The site on this bacterial phosphoesterase posed a mixed chemical problem: aromatic and aliphatic side chains lay among acidic and basic ones, so a binder had to cover nonpolar surface while accommodating the charges around it. No binding was measured, and all structures and effects described here came from a predictive model.

Target sequence: MRIGVISDTHDNIPKIERAVELFNGEGVEMVLHAGDFISPFTAAPFERLRCKLLGVFGNNDGEKLGLRAKFKEIGEIREDYAYVELSGRRIFLTHKDGLAEPIAESGRYDVVIYGHTHVPEVRRIGETLLINPGEAGGWLKGRSTVAILDLERMQVDLKEI

Starting binder, an 85-residue minibinder: QSDDDDDDDDGIAAIQRMVDILLNYDVILARLARKYGKDYDPSDPNTLQEVMIDIAREEGIELSESRRKLLLKLIKAFLEELAKQ

Backbone model:
């Protein structure tokens, strides 16, 4: 099972479109969004996904009702964190970088995904894979990234978009 | 090899419950005020941990030493983020 991992899209519609094309071309079966969409307008490019999206809100997601309404047919956005089991892997999804490392250190999750820092990171803590896909929006550092997660191999491929 | 009683699925539920309690910070503050009045430091992570352990225990969750250590790390990270706002 291959997963698309994206975060901090920050209203960059063209970059979201490129991410969706990449995820569809890779045949990902789900997309995990670690927060900071930001506006409900970001739903439009995500409508072209061939799979469902599960997201969490970030600190800058002020239009939460509008986001939930616009993403209704695309997937689900949860408030603080999400837990999902995919292909027998235990996945913790949060925007909050402060939660991510302690949660990964617990040893009870296979994958911990976070956002917020806008810095891509792939690191192992024990047997837990800790992932930040970076800033898909690319506003702060001029570089837009997402990740492809292979749950069978437990390998992460950072992709520039 | 240490025997780690946190290895089952109840370990995940306990961790997620600790996160849920921490993110409901207003309830923690109300509980602190009820227990101590004004005689506490809301920025002291050990004070928050004490209340959160009590809340967990009331729900039938007895946090192991390793989970209390994890909880203290989560509280410190939360308080640092709060202080930036």
């Amino acid at each position: 099972m291959r997963i698309g991992v994206i975060s901090d899209t920050h209203d960059n519609i063209p970059k979201i479109e490129r991410a969706v094309e990449l995820f569809n071309g890779e045949g990902v079966e789900m997309v995990l969004h670690a927060g900071d969409f930001i506006s409900p307008f970001t739903a439009a490019p995500f409508e072209r996904l061939r799979c469902k999206l599960l997201g969490v809100f970030g600190n800058n997601d002020g239009e939460k009702l509008g986001l939930r309404a616009k993403f209704k047919e695309i997937g689900e956005i949860r408030e603080d964190y999400a837990y999902v089991e995919l292909s027998g892997r235990r996945i913790f999804l949060t925007h909050k970088d402060g939660l991510a490392e302690p949660i990964a250190e617990s040893g009870r999750y296979d994958v911990v995904i976070y956002g917020h820092t806008h810095v891509p990171e792939v690191r192992r803590i024990g047997e837990t894979l800790l992932i930040n896909p970076g800033e898909a929006g690319g506003w702060l550092k001029g570089r837009s990234t997402v990740a492809i997660l292979d749950l069978e191999r437990m390998q992460v491929d950072l992709k520039e978009i | 090899q240490s025997d780690d009683d946190d290895d089952d699925d109840d370990g995940i539920a306990a961790i997620q419950r600790m996160v849920d309690i921490l993110l409901n910070y207003d309830v923690i503050l109300a509980r602190l005020a009820r227990k101590y009045g004004k005689d506490y430091d809301p920025s002291d992570p050990n004070t928050l941990q004490e209340v959160m352990i009590d809340i967990a225990r009331e729900e039938g969750i007895e946090l192991s030493e390793s989970r209390r250590k994890l909880l203290l790390k989560l509280i410190k990270a939360f308080l640092e983020e709060l202080a930036k706002q």

Helix 1 of the binder lay across target Y81, Y83 and Y109, while helix 4 met the target helix bearing L99, P102 and I103. Each variant was built on the best design so far and compared with it.

The first variant combined D5N, I15Q and L23G in helix 1. D5 had grazed target R108, I15 had rested against R108 and Y109, and L23 against D80 and K96. These mutations produced far weaker predicted binding, with no reliable placement on the target. Losing nonpolar bulk at 15 and 23 was a plausible cause.

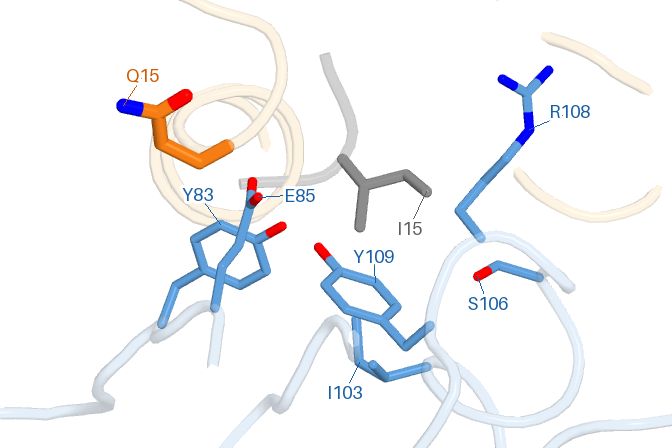
I15Q overlaid on the earlier design's pose near target R108 and Y109, with the old side chain gray, the new one orange and target residues blue. Dashes in these pictures mark polar contacts in a single prediction; the text goes by what most predictions agree on, which may be fewer bonds.

D7F in helix 1 accompanied L70A and A77T in helix 4. D7 had no persistent contact, L70 had touched target P102, and A77 had faced G98. Modelled binding was greatly diminished, and no dependable complex emerged. Alanine may have left the proline uncovered, or branched threonine may have crowded G98.

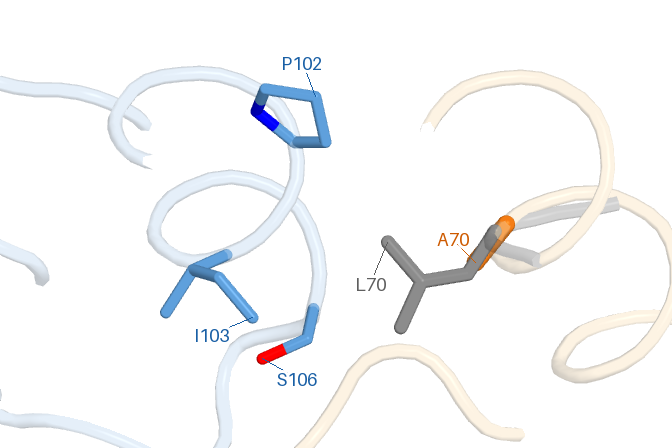
L70A overlaid on the earlier design's pose beside target P102, I103 and S106.

Q1S changed the binder's N-terminus, which made no lasting contact, and L23M replaced the leucine lying against target D80 and K96. This sequence was predicted to bind more tightly and became the best design so far. S1 stayed free and M23 kept the same partners, so the contacts did not explain the gain, although flexible methionine may have fitted better between the charged side chains.

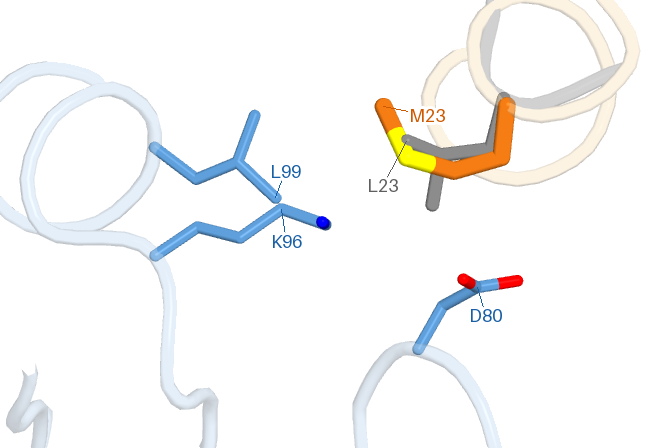
L23M with target D80, K96 and L99.

I12V, K73L and L74R altered both helices. I12 had nestled among target Y83, R90, R108 and Y109; K73 had touched P102 and formed a salt bridge with E105; L74 had covered L99, P102 and I103. In the prediction, this binder fell far short of the best design so far and could not be placed reliably. A charge on the nonpolar patch was probably costly, as might have been the shorter valine and the removal of the lysine's charge.

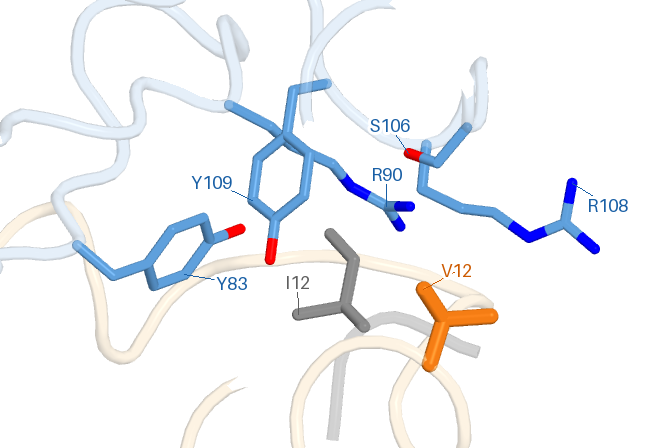
I12V overlaid on the earlier design's pose among target Y83, R90, R108 and Y109.

I12A and M23G shortened the helix 1 residues that met the target around Y83 and Y109, and at D80 and K96, respectively. The computed result was much weaker binding, without a credible bound arrangement. Both removed packing surface, and glycine may also have loosened the helix.

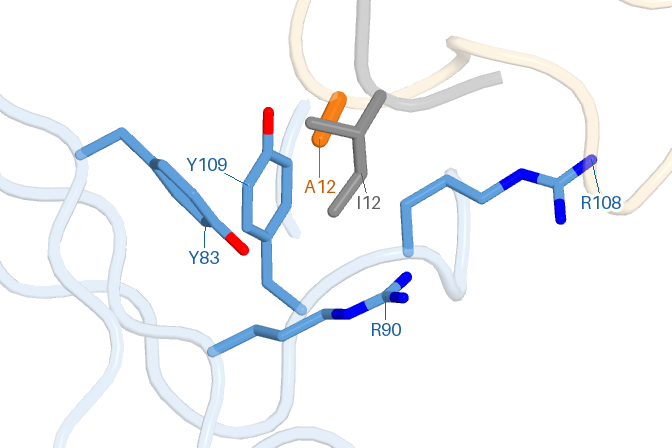
I12A with target Y83, R90, R108 and Y109.

D8P, I15E and L74E replaced an aspartate paired with target R108, the isoleucine against R108 and Y109, and the leucine over L99, P102 and I103. Predicted binding dropped sharply, leaving the binder's position uncertain. Burying carboxylates is expensive because they must shed water, which probably counted against both glutamates.

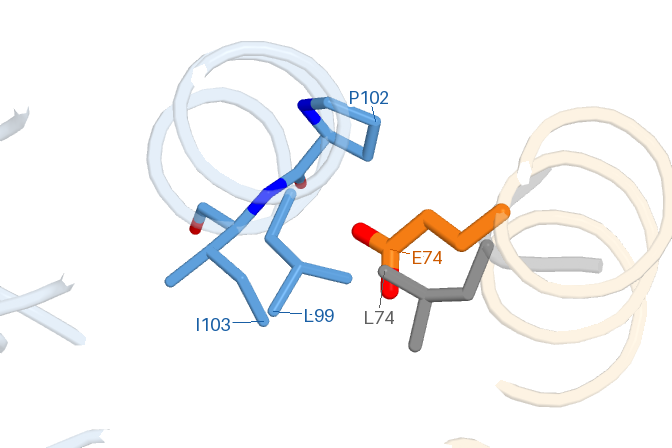
L74E overlaid on the earlier design's pose against target L99, P102 and I103.

The next variant carried G11Q, K38D and A77G. G11 had only brushed target R108, K38 sat in a loop without steady contact, and A77 had rested on G98. The sequence was expected to bind more tightly, and all three mutations were carried forward. Q11 now leaned on R108, which I12 released, while G77 only skimmed G98. Binder D8 gained a salt bridge to target R90 and binder E81 settled against K96, although binder D9 approached the similarly charged E85. Added packing at 11 or extra room at 77 could have accounted for the gain.

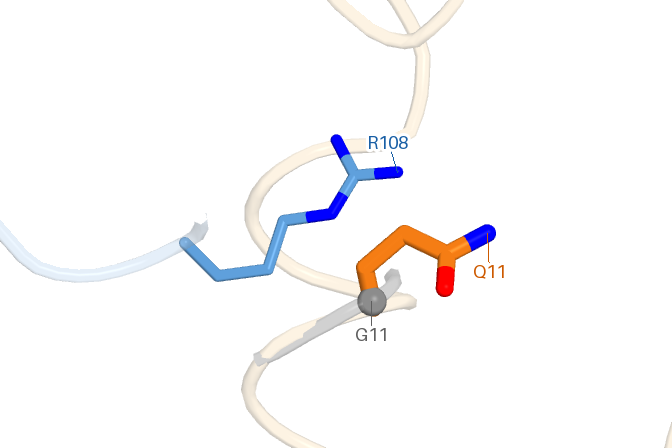
G11Q beside target R108.

Q11K, D20Y and K84F followed. Q11 had lain along target R108, D20 had packed against and hydrogen-bonded to Y81, and K84 in helix 4 had formed a salt bridge with D97. The model ranked this binder far below the best design so far and found no convincing complex. Placing lysine beside arginine and removing the charge opposite D97 probably both hurt, and tyrosine may have been too bulky at 20.

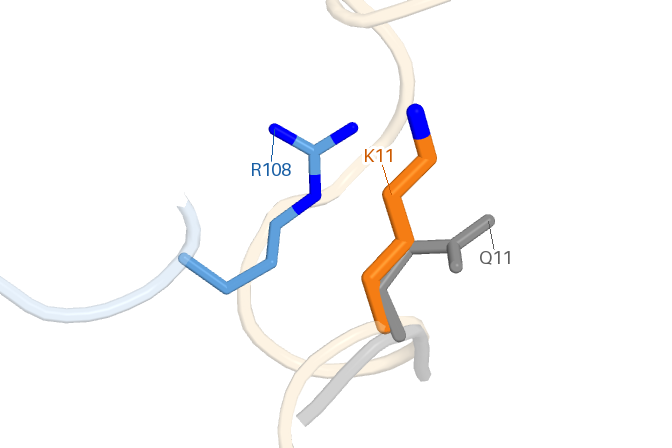
Q11K beside target R108.

Q16E, L70N and E81F each changed a contacting residue. Q16 had met target Y81 and Y83 and hydrogen-bonded to Y109, while L70 had touched P102 and S106. Binder E81, despite lying near acidic D97, had packed against K96 and H116 and hydrogen-bonded to H116 and the backbone of D97 and G98. The mutations produced far weaker modelled binding and no trustworthy pose. Phenylalanine could not accept those hydrogen bonds, a likely penalty alongside the new charge at 16 and polarity at 70.

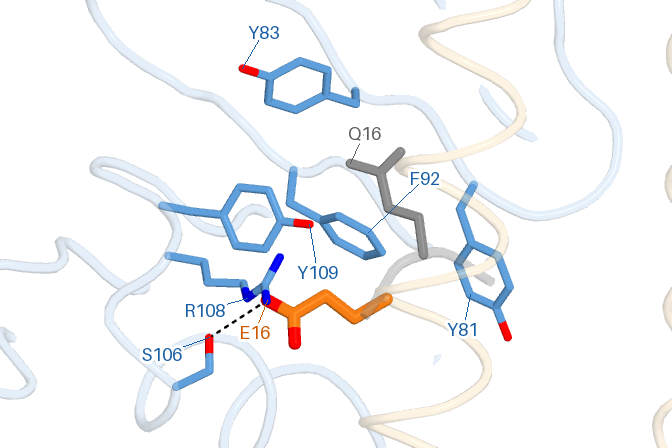
Q16E among target Y81, Y83, F92 and Y109.

D8E, Q16H and K84R replaced the aspartate paired with target R90 and R108, the glutamine among the target's tyrosines, and the lysine paired with D97. Predicted binding was enhanced, making this the best design so far. E8 packed against R90 and kept only that salt bridge, while R84 still paired with D97. H16 retained the glutamine's contacts, including the hydrogen bond to Y109, and also reached F92. A ring able to hydrogen-bond plausibly suited this aromatic cluster, although its contribution was not isolated.

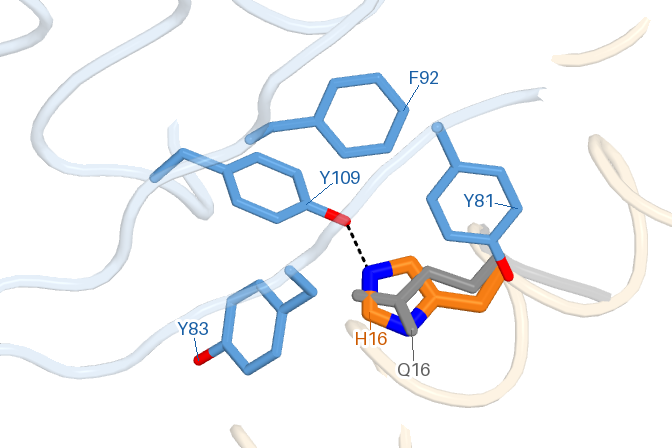
Q16H with target Y81, Y83, F92 and Y109.

E8M, I15S and D20K altered the helix 1 residues that engaged target R90, R108 and Y109, and Y81, respectively. This sequence was predicted to bind much more loosely. M8 touched R90 and R108 without a salt bridge, S15 exchanged its packing for a hydrogen bond to Y109, and K20 touched Y81 without hydrogen-bonding. Gains elsewhere, including binder V19 against target F92 and a salt bridge from binder E81 to K96, apparently could not offset these losses.

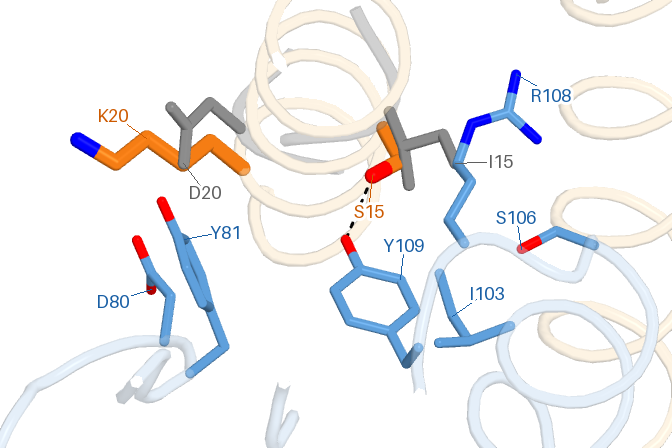
I15S and D20K with target D80, Y81, R108 and Y109.

E8P, K73R and G77A changed the partner of target R90, the lysine at P102 and E105, and the glycine skimming G98. The binder underperformed the best design so far in the model. P8 scarcely reached R90, R73 kept the E105 salt bridge, and A77 pressed on G98. Binder M23 lost a contact with target L99, and binder E81 lost its backbone hydrogen bonds to D97 and G98. The added methyl may have held helix 4 away, though the missing R90 salt bridge was another possible cause.

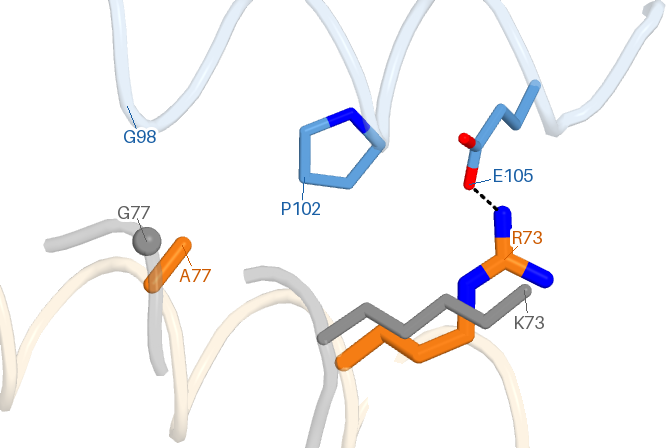
K73R and G77A with target G98, P102 and E105.

D9E lengthened an aspartate paired with target R90, and E62V changed a loop residue with no stable contact. Together they left predicted binding essentially unaltered and were not retained. Neither new residue held a contact, suggesting that the salt bridge from position 9 was dispensable.

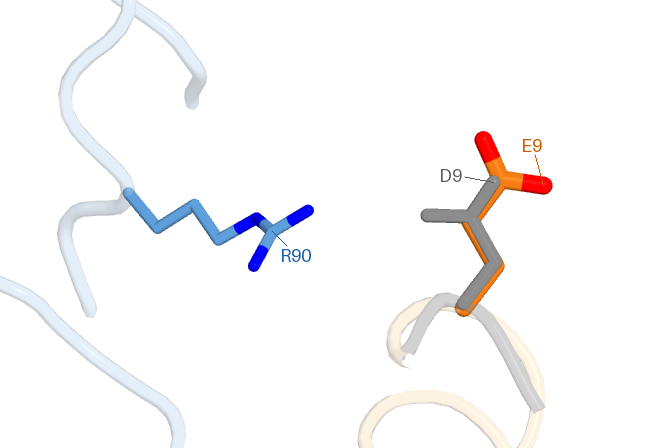
D9E near target R90.

V19I, L70H and L74G replaced the valine against target Y81 and the leucines flanking P102. Computed binding was greatly diminished, with no well-defined complex. Removing the side chain at 74 probably uncovered L99 and I103, but the other mutations could also have contributed.

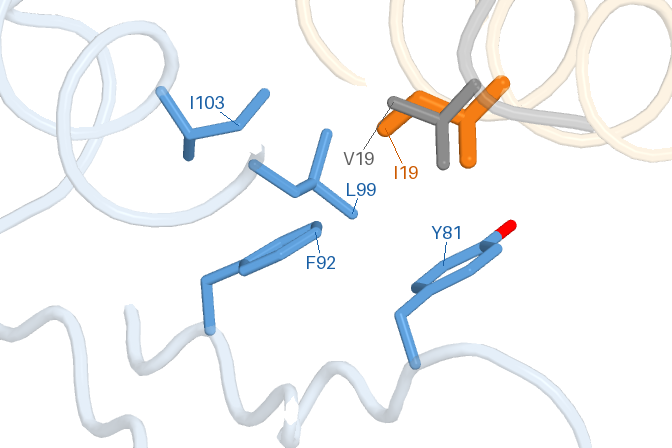
V19I with target Y81, F92, L99 and I103.

I12M, L70D and K73L changed the residues touching target Y83, R90 and Y109; P102 and S106; and P102 and E105, respectively. The sequence was expected to bind far more loosely. M12 kept its partners, but D70 lost steady contact, L73 touched P102 without a salt bridge, and binder D9 released R90. The losses in helix 4 seemed the likeliest explanation.

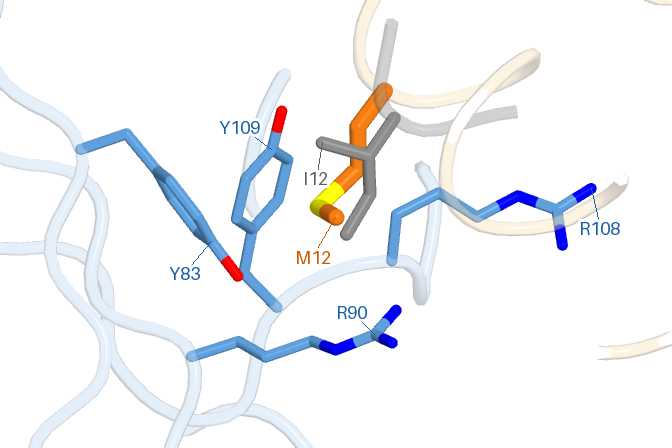
I12M with target Y83, R90, R108 and Y109.

D20F, G77L and E81Y enlarged the residue hydrogen-bonded to target Y81, the glycine facing G98, and the glutamate bonded to H116 and the neighbouring backbone. This binder was predicted to fall far behind the best design so far and had no reliable pose. Crowding and the loss of both carboxylates were plausible reasons.

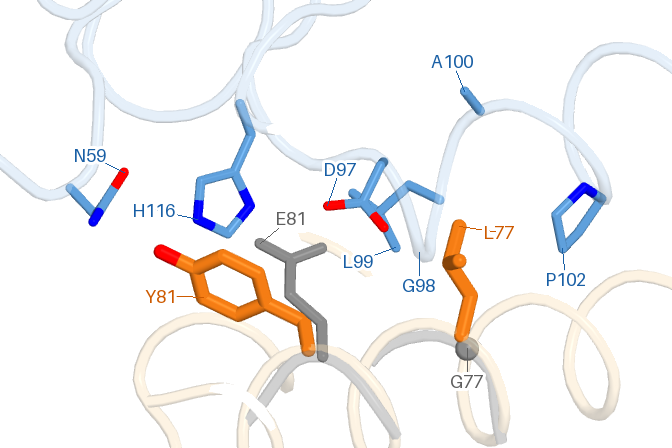
E81Y and G77L overlaid on the earlier design's pose near target D97, G98 and H116.

The best design overall carried Q1S, D8E, G11Q, Q16H, L23M, K38D, A77G and K84R. It was predicted to bind far better than the starting design, and its interface was modelled with confidence.

Final sequence: SSDDDDDEDDQIAAIHRMVDILMNYDVILARLARKYGDDYDPSDPNTLQEVMIDIAREEGIELSESRRKLLLKLIKGFLEELARQ

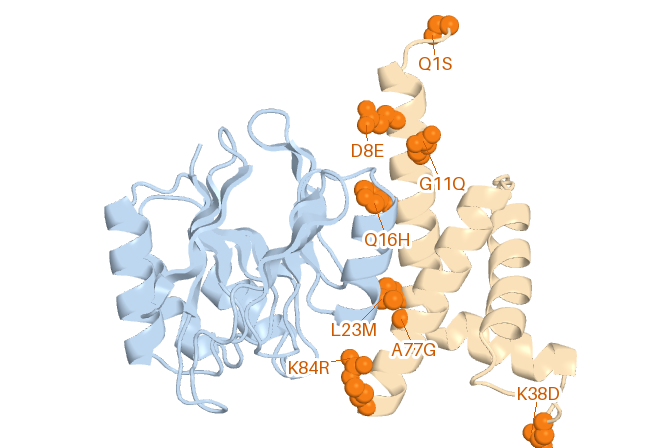
The final complex, with the target pale blue, the binder pale orange and side chains that differ from the start as orange spheres.

Because mutations came in groups, individual preferences remained inferences. In helix 1, the predictions favored nonpolar side chains at 12, 15, 19 and 23 against the target's tyrosines and neighbouring residues, histidine at 16 in the aromatic cluster, and aspartate at 20 bonded to target Y81. An acid at 8 suited target R90, and glutamine at 11 suited R108. In helix 4, they favored leucines at 70 and 74 around target P102, glycine at 77 opposite G98, glutamate at 81 to accept hydrogen bonds, and basic residues at 73 and 84 facing E105 and D97. They disfavored shrinking the nonpolar contacts or making them polar, adding bulk at 77, and exchanging the charged residues at 20, 73, 81 and 84 for hydrophobic ones.